Mutating a nanobody against a histidine kinase/HSP90-like ATPase domain

The target was a histidine kinase/HSP90-like ATPase domain-containing protein from Chroococcales.

Target sequence: MPSEVLNSPSFPLQFHLQVRTELAALIPVLQWFESHGCPFLPESVLWQCKVALAEGFTNTVRYAHKNLPPTTPIDLELTFSSHSLEIKIWDQGQPFDLQAKLNSPQQDPVAPLEMESDRGLLLMRSLTDTLQYIRTGEGRNCLILQKSF

Starting nanobody, numbered sequentially along the chain: QVQLQESGGGLVQAGGSLRLSCAASGNTSNIIIVGWYRQAPGKERELVASISVRGYTKYADSVKGRFTISRDNAKNTVYLQMNSLKPEDTAVYYCAAKEISDFPYDPSDASYYNYWGQGTQVTVSS

Computed backbone of the complex, before any changes:
């Protein structure tokens, strides 16, 4: 067998980032995502998931954490499998019913923050294959985005 | 350690073609990106093209449609096919390789690449 063959790393590959709950952190979050995604994702999947991540992160900062200090951490996880990507966004806010919001999104301008949050959730759903939001026993919630390719 | 050896450079007339090769040796099991950079006199190195371990490619705007990066895993070699060459393509061309890392990086920033070849001169005459 020829020696010196370029090899793939073994899947799954996992990466973790923690940032503060502030919109300025979106820039390093997206750079982190793109740098790890570039070797493993088709370009279209990279862009779709980058947009979905941006919406999910923004919703975490603006909606889930709206009453929490800006020093509150947000944990982000990427899991690359052979043909899929999973993104987890952990928040420490009050849980919400994802399915209810997706089925009846707020369109009344008297609640503009909730309207923007619901629009972000709809965009995430349209750009990914699954979208889940779970509450853990650790006092945290997790938004889970998954895309096959 | 990974060693990279470029070949295939030379003098060519405008409109001509060259094929550069980058042969990798050593322990390449953690290499996730191989890129071609070029540096013209008085200029900084710039990314020309890159190919990931999964075969996904990226090109500088100035070379899109003219250059093609590919790899042959059996030969542990990455190629840069350069067609429709122009005088502004004149530069030293470098092969570079990036190992997997837990830290963020910019694939277009040369400072993140771990291994570099010696370079091969490409000269395109009018």
């Amino acid at each position: 067998m020829p020696s010196e063959v370029l090899n793939s790393p073994s899947f799954p590959l996992q990466f973790h980032l923690q940032v503060r709950t502030e919109l300025a952190a979106l820039i390093p979050v997206l750079q982190w995502f793109e740098s790890h995604g570039c070797p493993f994702l088709p370009e279209s999947v990279l862009w779709q998931c980058k947009v979905a991540l941006a919406e999910g992160f923004t919703n975490t900062v603006r909606y889930a954490h709206k009453n929490l200090p800006p020093t509150t951490p947000i944990d982000l996880e990427l899991t690359f499998s052979s043909h899929s990507l999973e993104i987890k966004i952990w928040d420490q806010g009050q849980p919400f019913d994802l399915q209810a919001k997706l089925n009846s999104p707020q369109q009344d301008p008297v609640a503009p923050l909730e309207m923007e949050s619901d629009r972000g959730l709809l965009l995430m759903r349209s750009l990914t294959d699954t979208l889940q939001y779970i509450r853990t026993g650790e006092g945290r919630n997790c938004l889970i985005l998954q895309k096959s390719f | 350690q990974v060693q990279l050896q470029e070949s295939g450079g030379g003098l060519v007339q405008a409109g001509g073609s060259l094929r550069l090769s980058c042969a990798a040796s050593g322990n390449t099991s953690n290499i996730i990106i191989v890129g071609w950079y070029r540096q013209a006199p008085g200029k900084e190195r710039e990314l020309v093209a890159s190919i990931s371990v999964r075969g996904y490619t990226k090109y500088a705007d100035s070379v899109k449609g003219r250059f093609t990066i590919s790899r042959d895993n059996a030969k542990n070699t990455v190629y840069l096919q350069m067609n429709s060459l122009k005088p502004e393509d004149t530069a030293v061309y470098y092969c570079a390789a990036k190992e997997i890392s837990d830290f963020p990086y910019d694939p277009s920033d040369a400072s993140y690449y771990n291994y570099w070849g010696q370079g091969t001169q490409v000269t395109v005459s009018s």

All structures and outcomes here were computed by a model, with no laboratory measurement.

Candidate 1 carried G26N in CDR1 and Y105F in CDR3, which were predicted to make the nanobody bind worse than the starting baseline. G26 had no stable contact, while Y105 packed against target S35 and hydrogen-bonded to it through both backbone and side chain. Phenylalanine lacks the hydroxyl for that side-chain bond, but the model could not place the candidate reliably, leaving the cause open.

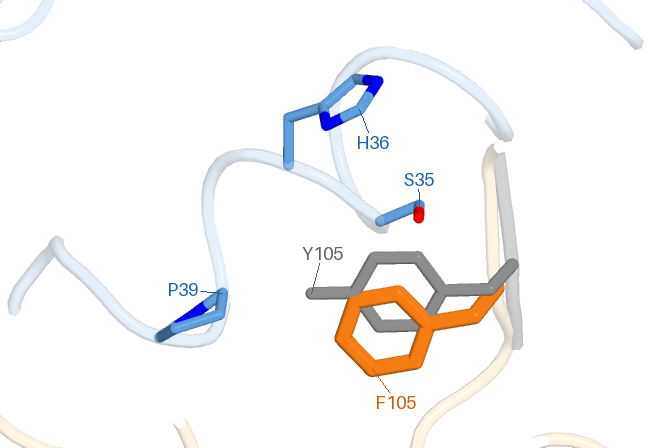
Y105F beside target S35, H36 and P39, with the old side chain gray, the new one orange and target residues blue. Here and below, any dashes link polar atoms that lie close in one sampled model; the discussion ignores those that don't recur across predictions.

Candidate 2 combined V34L in CDR1 with Y56F in CDR2 and was, by the model's reckoning, a weaker binder than the baseline. V34 had grazed target L6, and Y56 had rested against target F40, L41 and P42. Although both mutations were conservative, no dependable pose emerged.

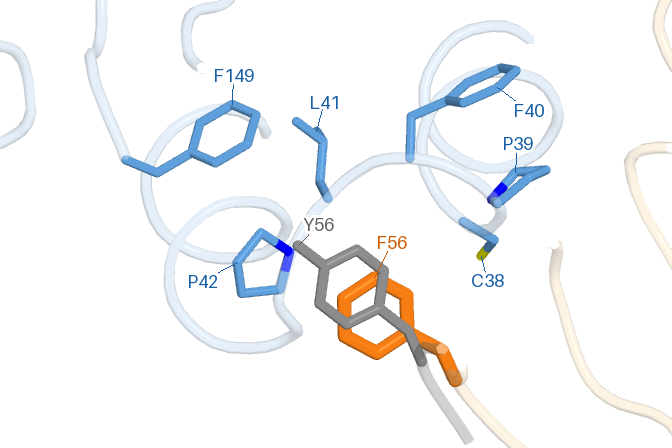
Y56F beside target F40, L41 and P42.

For candidate 3, T28Y in CDR1 with S52M in CDR2, the predicted binding call was a loss. T28 and S52 had hydrogen-bonded to the backbone of target V5 and P39, respectively. Methionine has no hydroxyl and tyrosine holds its own much farther out, so both bonds may have suffered, though the pose was uncertain.

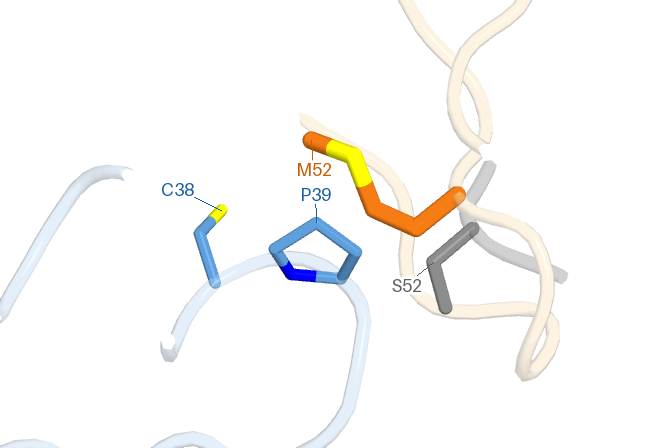
S52M beside target C38 and P39.

Candidate 4 paired I100V with Y105F, both in CDR3, and the bottom line was poorer predicted binding. I100 had packed against target P9 and L13, which the shorter valine might reach less well. With no trustworthy pose, that effect could not be separated from removing the Y105 hydroxyl.

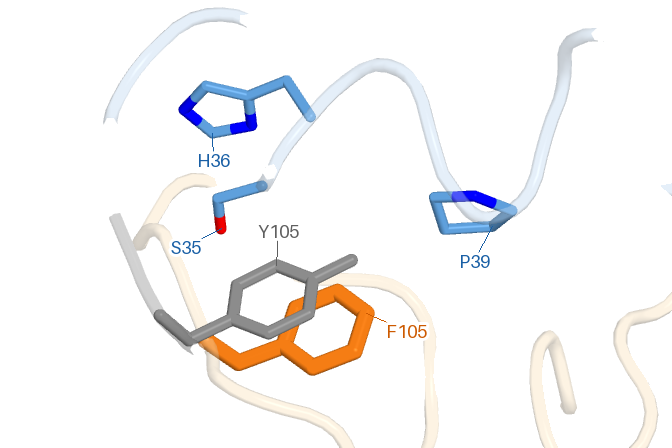
Y105F beside target S35, H36 and P39.

Candidate 5 introduced T28N and, in CDR2, V53I, changes expected to hurt binding. T28 had bonded to target V5, and V53 had nestled against target S8, P9 and F40. An extra carbon might crowd that spot, but the model settled on no clear arrangement.

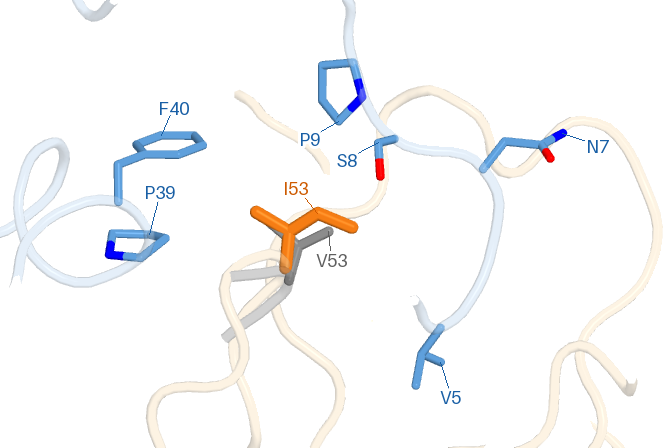
V53I among target S8, P9 and F40.

Candidate 6 carried I33M in CDR1 and Y105H, which were predicted to make it bind far better. I33 had packed only against target P39, whereas the longer, flexible methionine also reached C38. H105 kept its backbone hydrogen bond to target S35 but gave up tyrosine's side-chain bond and packing, so those were evidently dispensable here. Elsewhere, binder V34 and V53 gained packing against target L6, and V53 against N7. Neither mutation could be credited alone, and both entered the new baseline.

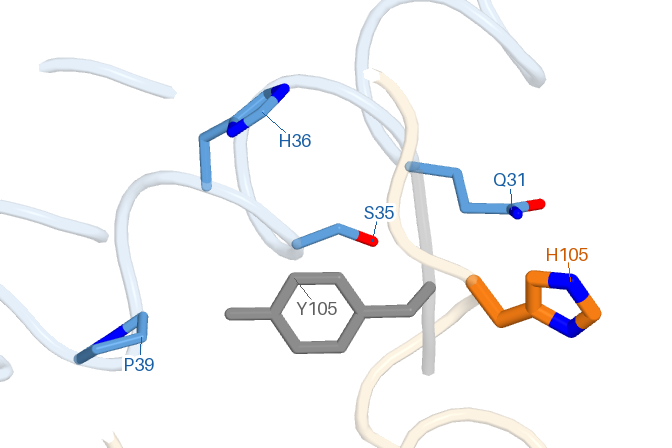
Y105H beside target Q31, S35, H36 and P39.

Candidate 7, with S29E in CDR1 and P107V in CDR3, was modelled to be about as good a binder as this baseline, which stayed in place. Position 29 remained peripheral, only brushing the target's N-terminal segment. P107 had packed against target E34, S35 and C38, while valine kept just E34, suggesting some tolerance there.

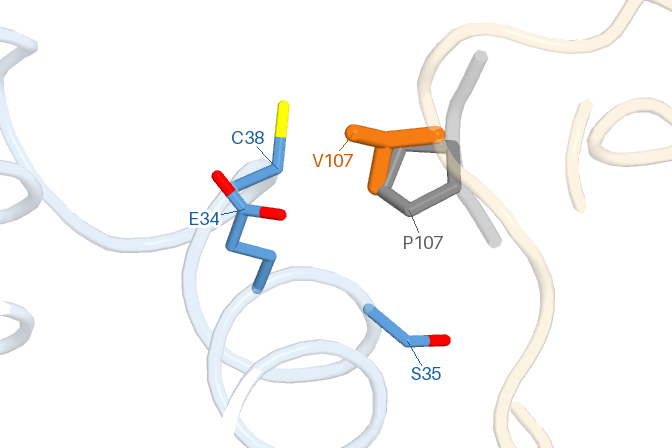
P107V beside target E34, S35 and C38.

For candidate 8, Y56P with D102F in CDR3, the computed call was a large loss. Proline removed the aromatic ring that had covered target F40, L41 and P42. D102 had bonded to target H36 through its backbone, which a bulky replacement might displace. No reliable pose was available to test either idea.

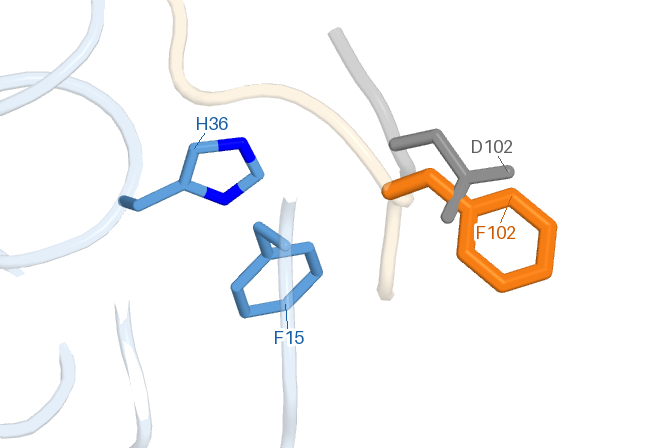
D102F near target F15 and H36, with the variant laid onto the baseline's pose.

Candidate 9 combined S101R in CDR3 with P107W, and the bottom line was poorer expected binding. Arginine, like serine, made only glancing contact near target F15. Tryptophan kept only target S35 of proline's three partners. Binder I100 and F103 gained packing, but H105 lost its bond to target S35, suggesting that the bulkier residues had shifted the loop.

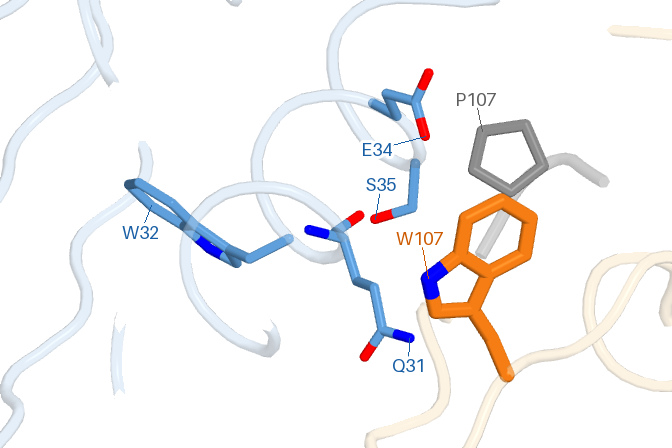
P107W near target Q31, W32, E34 and S35, with the old binder laid onto the new pose.

Candidate 10 introduced I100F and Y112N in CDR3, changes predicted to hurt binding greatly. F100 retained target L13 and F15 and added F40. However, Y112 had packed against target S35 and hydrogen-bonded to its backbone, and the shorter asparagine hardly reached it. That loss may have outweighed the added packing and new CDR1 bonds to target N7. Binder M33 also lost its packing against target P39.

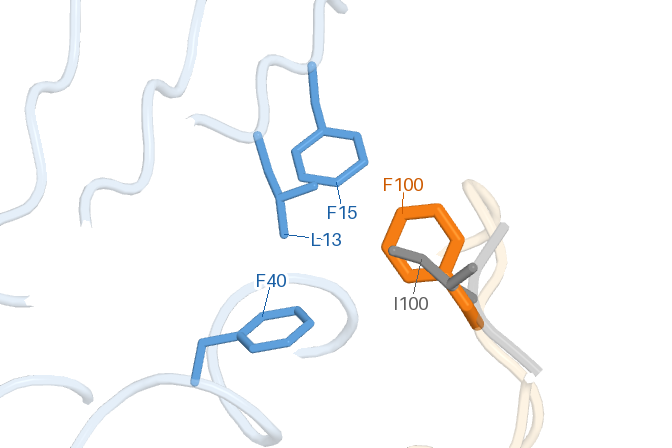
I100F among target L13, F15 and F40.

Candidate 11 carried T28I and S52T, which were predicted to leave binding about the same, and neither was kept. Isoleucine packed against target S3, E4 and V5, where threonine had by now only light contact. T52 preserved serine's packing and hydrogen bond with target P39, consistent with a small hydroxyl side chain suiting this position. Binder I31 gained a backbone bond to target L6, while M33 lost P39.

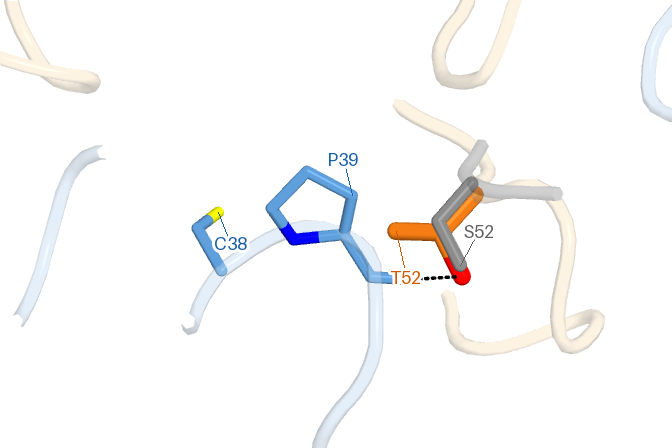
S52T beside target C38 and P39.

Candidate 12, with I31T in CDR1 and S101T, was by the model's reckoning roughly equal to the baseline and was set aside. Where I31 had skimmed target V5 to N7, T31 formed a backbone-to-backbone bond with N7. Position 101 still only grazed target F15 and H36. Nearby binder contacts rearranged along the target's N-terminal segment without a net benefit.

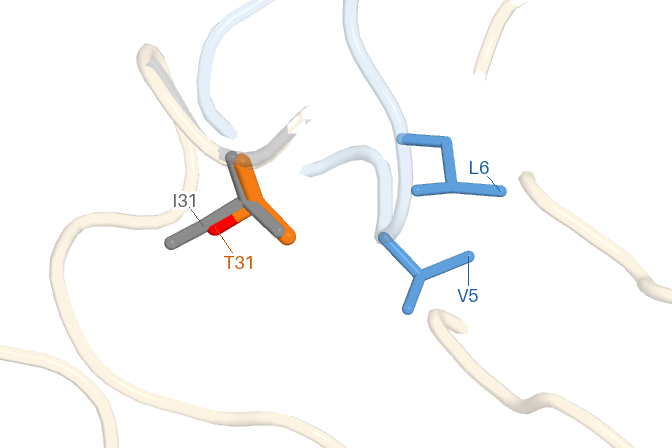
I31T beside target V5 and L6.

For candidate 13, R54T in CDR2 with H105V, the predicted call was a large loss. R54 had packed against target F11 and F40 and hydrogen-bonded to the backbone of F40 and S82. Threonine kept F40 packing and bonded to target P39 instead, losing F11 and S82, while binder V34 lost target L6. Because V105 retained the backbone bond to target S35, losing arginine's reach seemed the likelier cause.

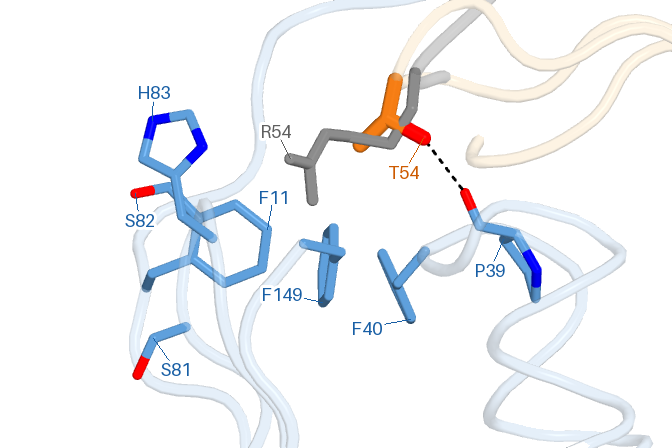
R54T near target F11, P39, F40 and S82.

Candidate 14 paired M33V with R54T, and the bottom line was much poorer modelled binding. Both mutations shortened side chains that had reached the target, at C38 and P39 for methionine and at F11, F40 and S82 for arginine. The resulting pose was too uncertain to read.

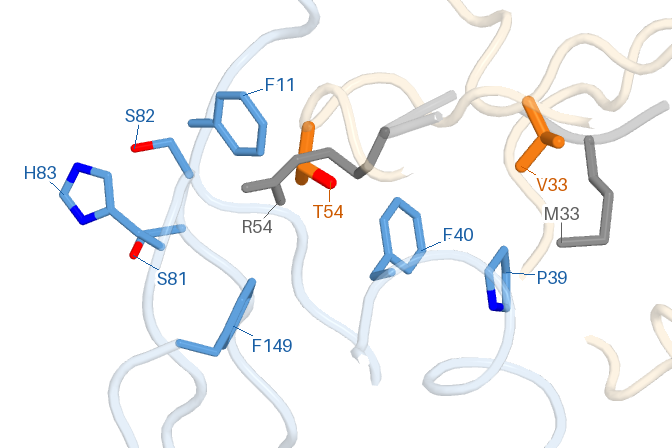
R54T and M33V, with target F11, P39, F40 and S82.

Candidate 15 introduced R54Y and P107F, changes expected to hurt binding severely. Tyrosine offered bulk without arginine's flexible, charged hydrogen-bond donor, and phenylalanine replaced the compact proline beside target E34, S35 and C38. Either could have fitted poorly, but the model found no convincing placement.

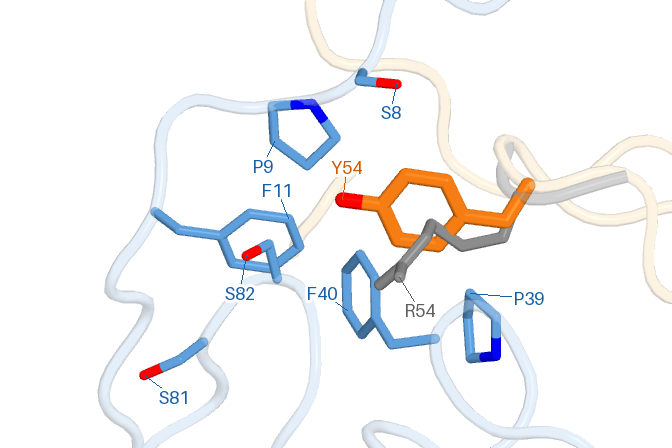
R54Y near target F11, F40 and S82.

Candidate 16 carried S52I and, in CDR3, P104N, which were predicted to make it bind far worse. Isoleucine removed the hydroxyl that bonded to target P39, and asparagine replaced a rigid proline packed against target S35 and H36. No firm pose emerged, although the result fitted the earlier pattern at position 52.

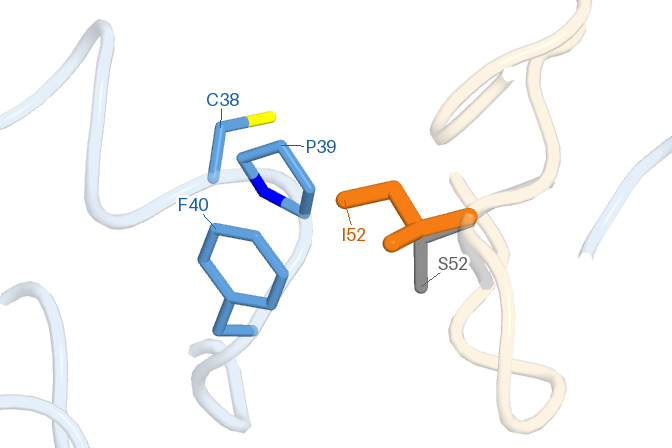
S52I near target C38, P39 and F40, with the variant laid onto the baseline's pose.

Candidate 17, with S29P and, in CDR3, F103T, was modelled to be a stronger binder than the baseline. S29 had only brushed target N7, whereas P29 hydrogen-bonded to it through its backbone. F103 had grazed target L17 and H36, and threonine merely grazed S35. Binder N30 gained packing against target P9 and I51 against L6, while I31 formed a backbone bond with N7. Proline may have steadied CDR1, though the two mutations were not tested separately. Both were kept.

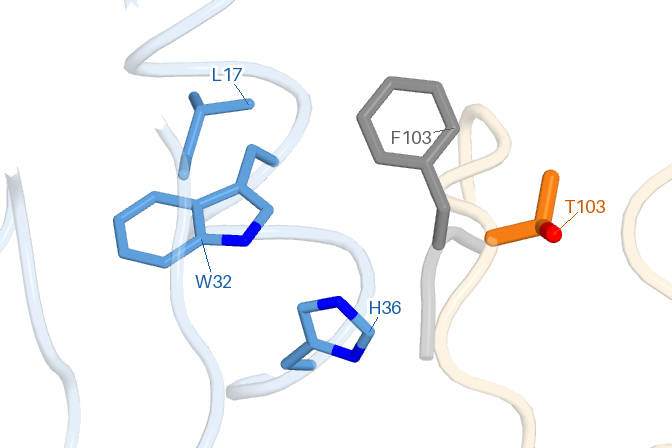
F103T near target L17, W32 and H36.

This was the best design overall. Carrying S29P, I33M, F103T and Y105H, it had a confidently modelled interface and was predicted to bind far better than the start.

Final sequence: QVQLQESGGGLVQAGGSLRLSCAASGNTPNIIMVGWYRQAPGKERELVASISVRGYTKYADSVKGRFTISRDNAKNTVYLQMNSLKPEDTAVYYCAAKEISDTPHDPSDASYYNYWGQGTQVTVSS

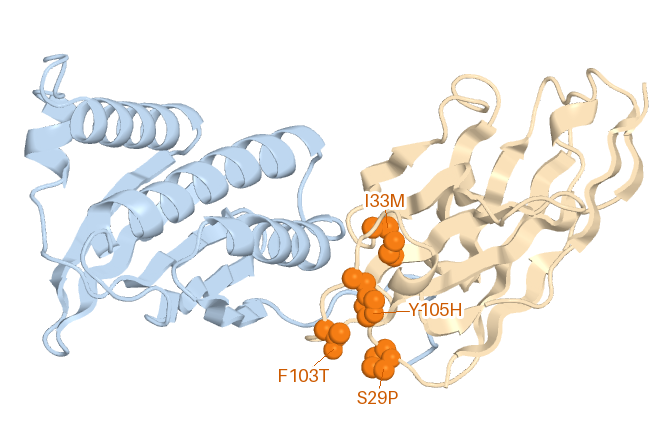
The final complex, with the target pale blue, the binder pale orange and the side chains that differ from the start as orange spheres.

The predictions favored a binder that gripped three parts of this target. At the target's C38 to P42 stretch, they favored binder I32, a flexible methionine at 33, a small hydroxyl side chain at 52, a long arginine at 54 reaching target S82, and tyrosine at 56. At the target helix around S35 and H36, they favored backbone bonds from binder D102 and H105, compact prolines at 104 and 107, and the long hydroxyl-bearing Y112, with I100 covering target L13 and F15 nearby. Along the target's N-terminal segment, they favored backbone bonds from binder P29 and I31, with hydrophobic packing from V34, I51, V53 and framework residues such as V78.

The predictions argued against replacing R54, removing the hydroxyl at 52, or placing phenylalanine at 105 or large aromatics at 107. Additional contacts alone did not ensure better predicted binding. Because every candidate carried two mutations, these preferences remained inferences from pairs.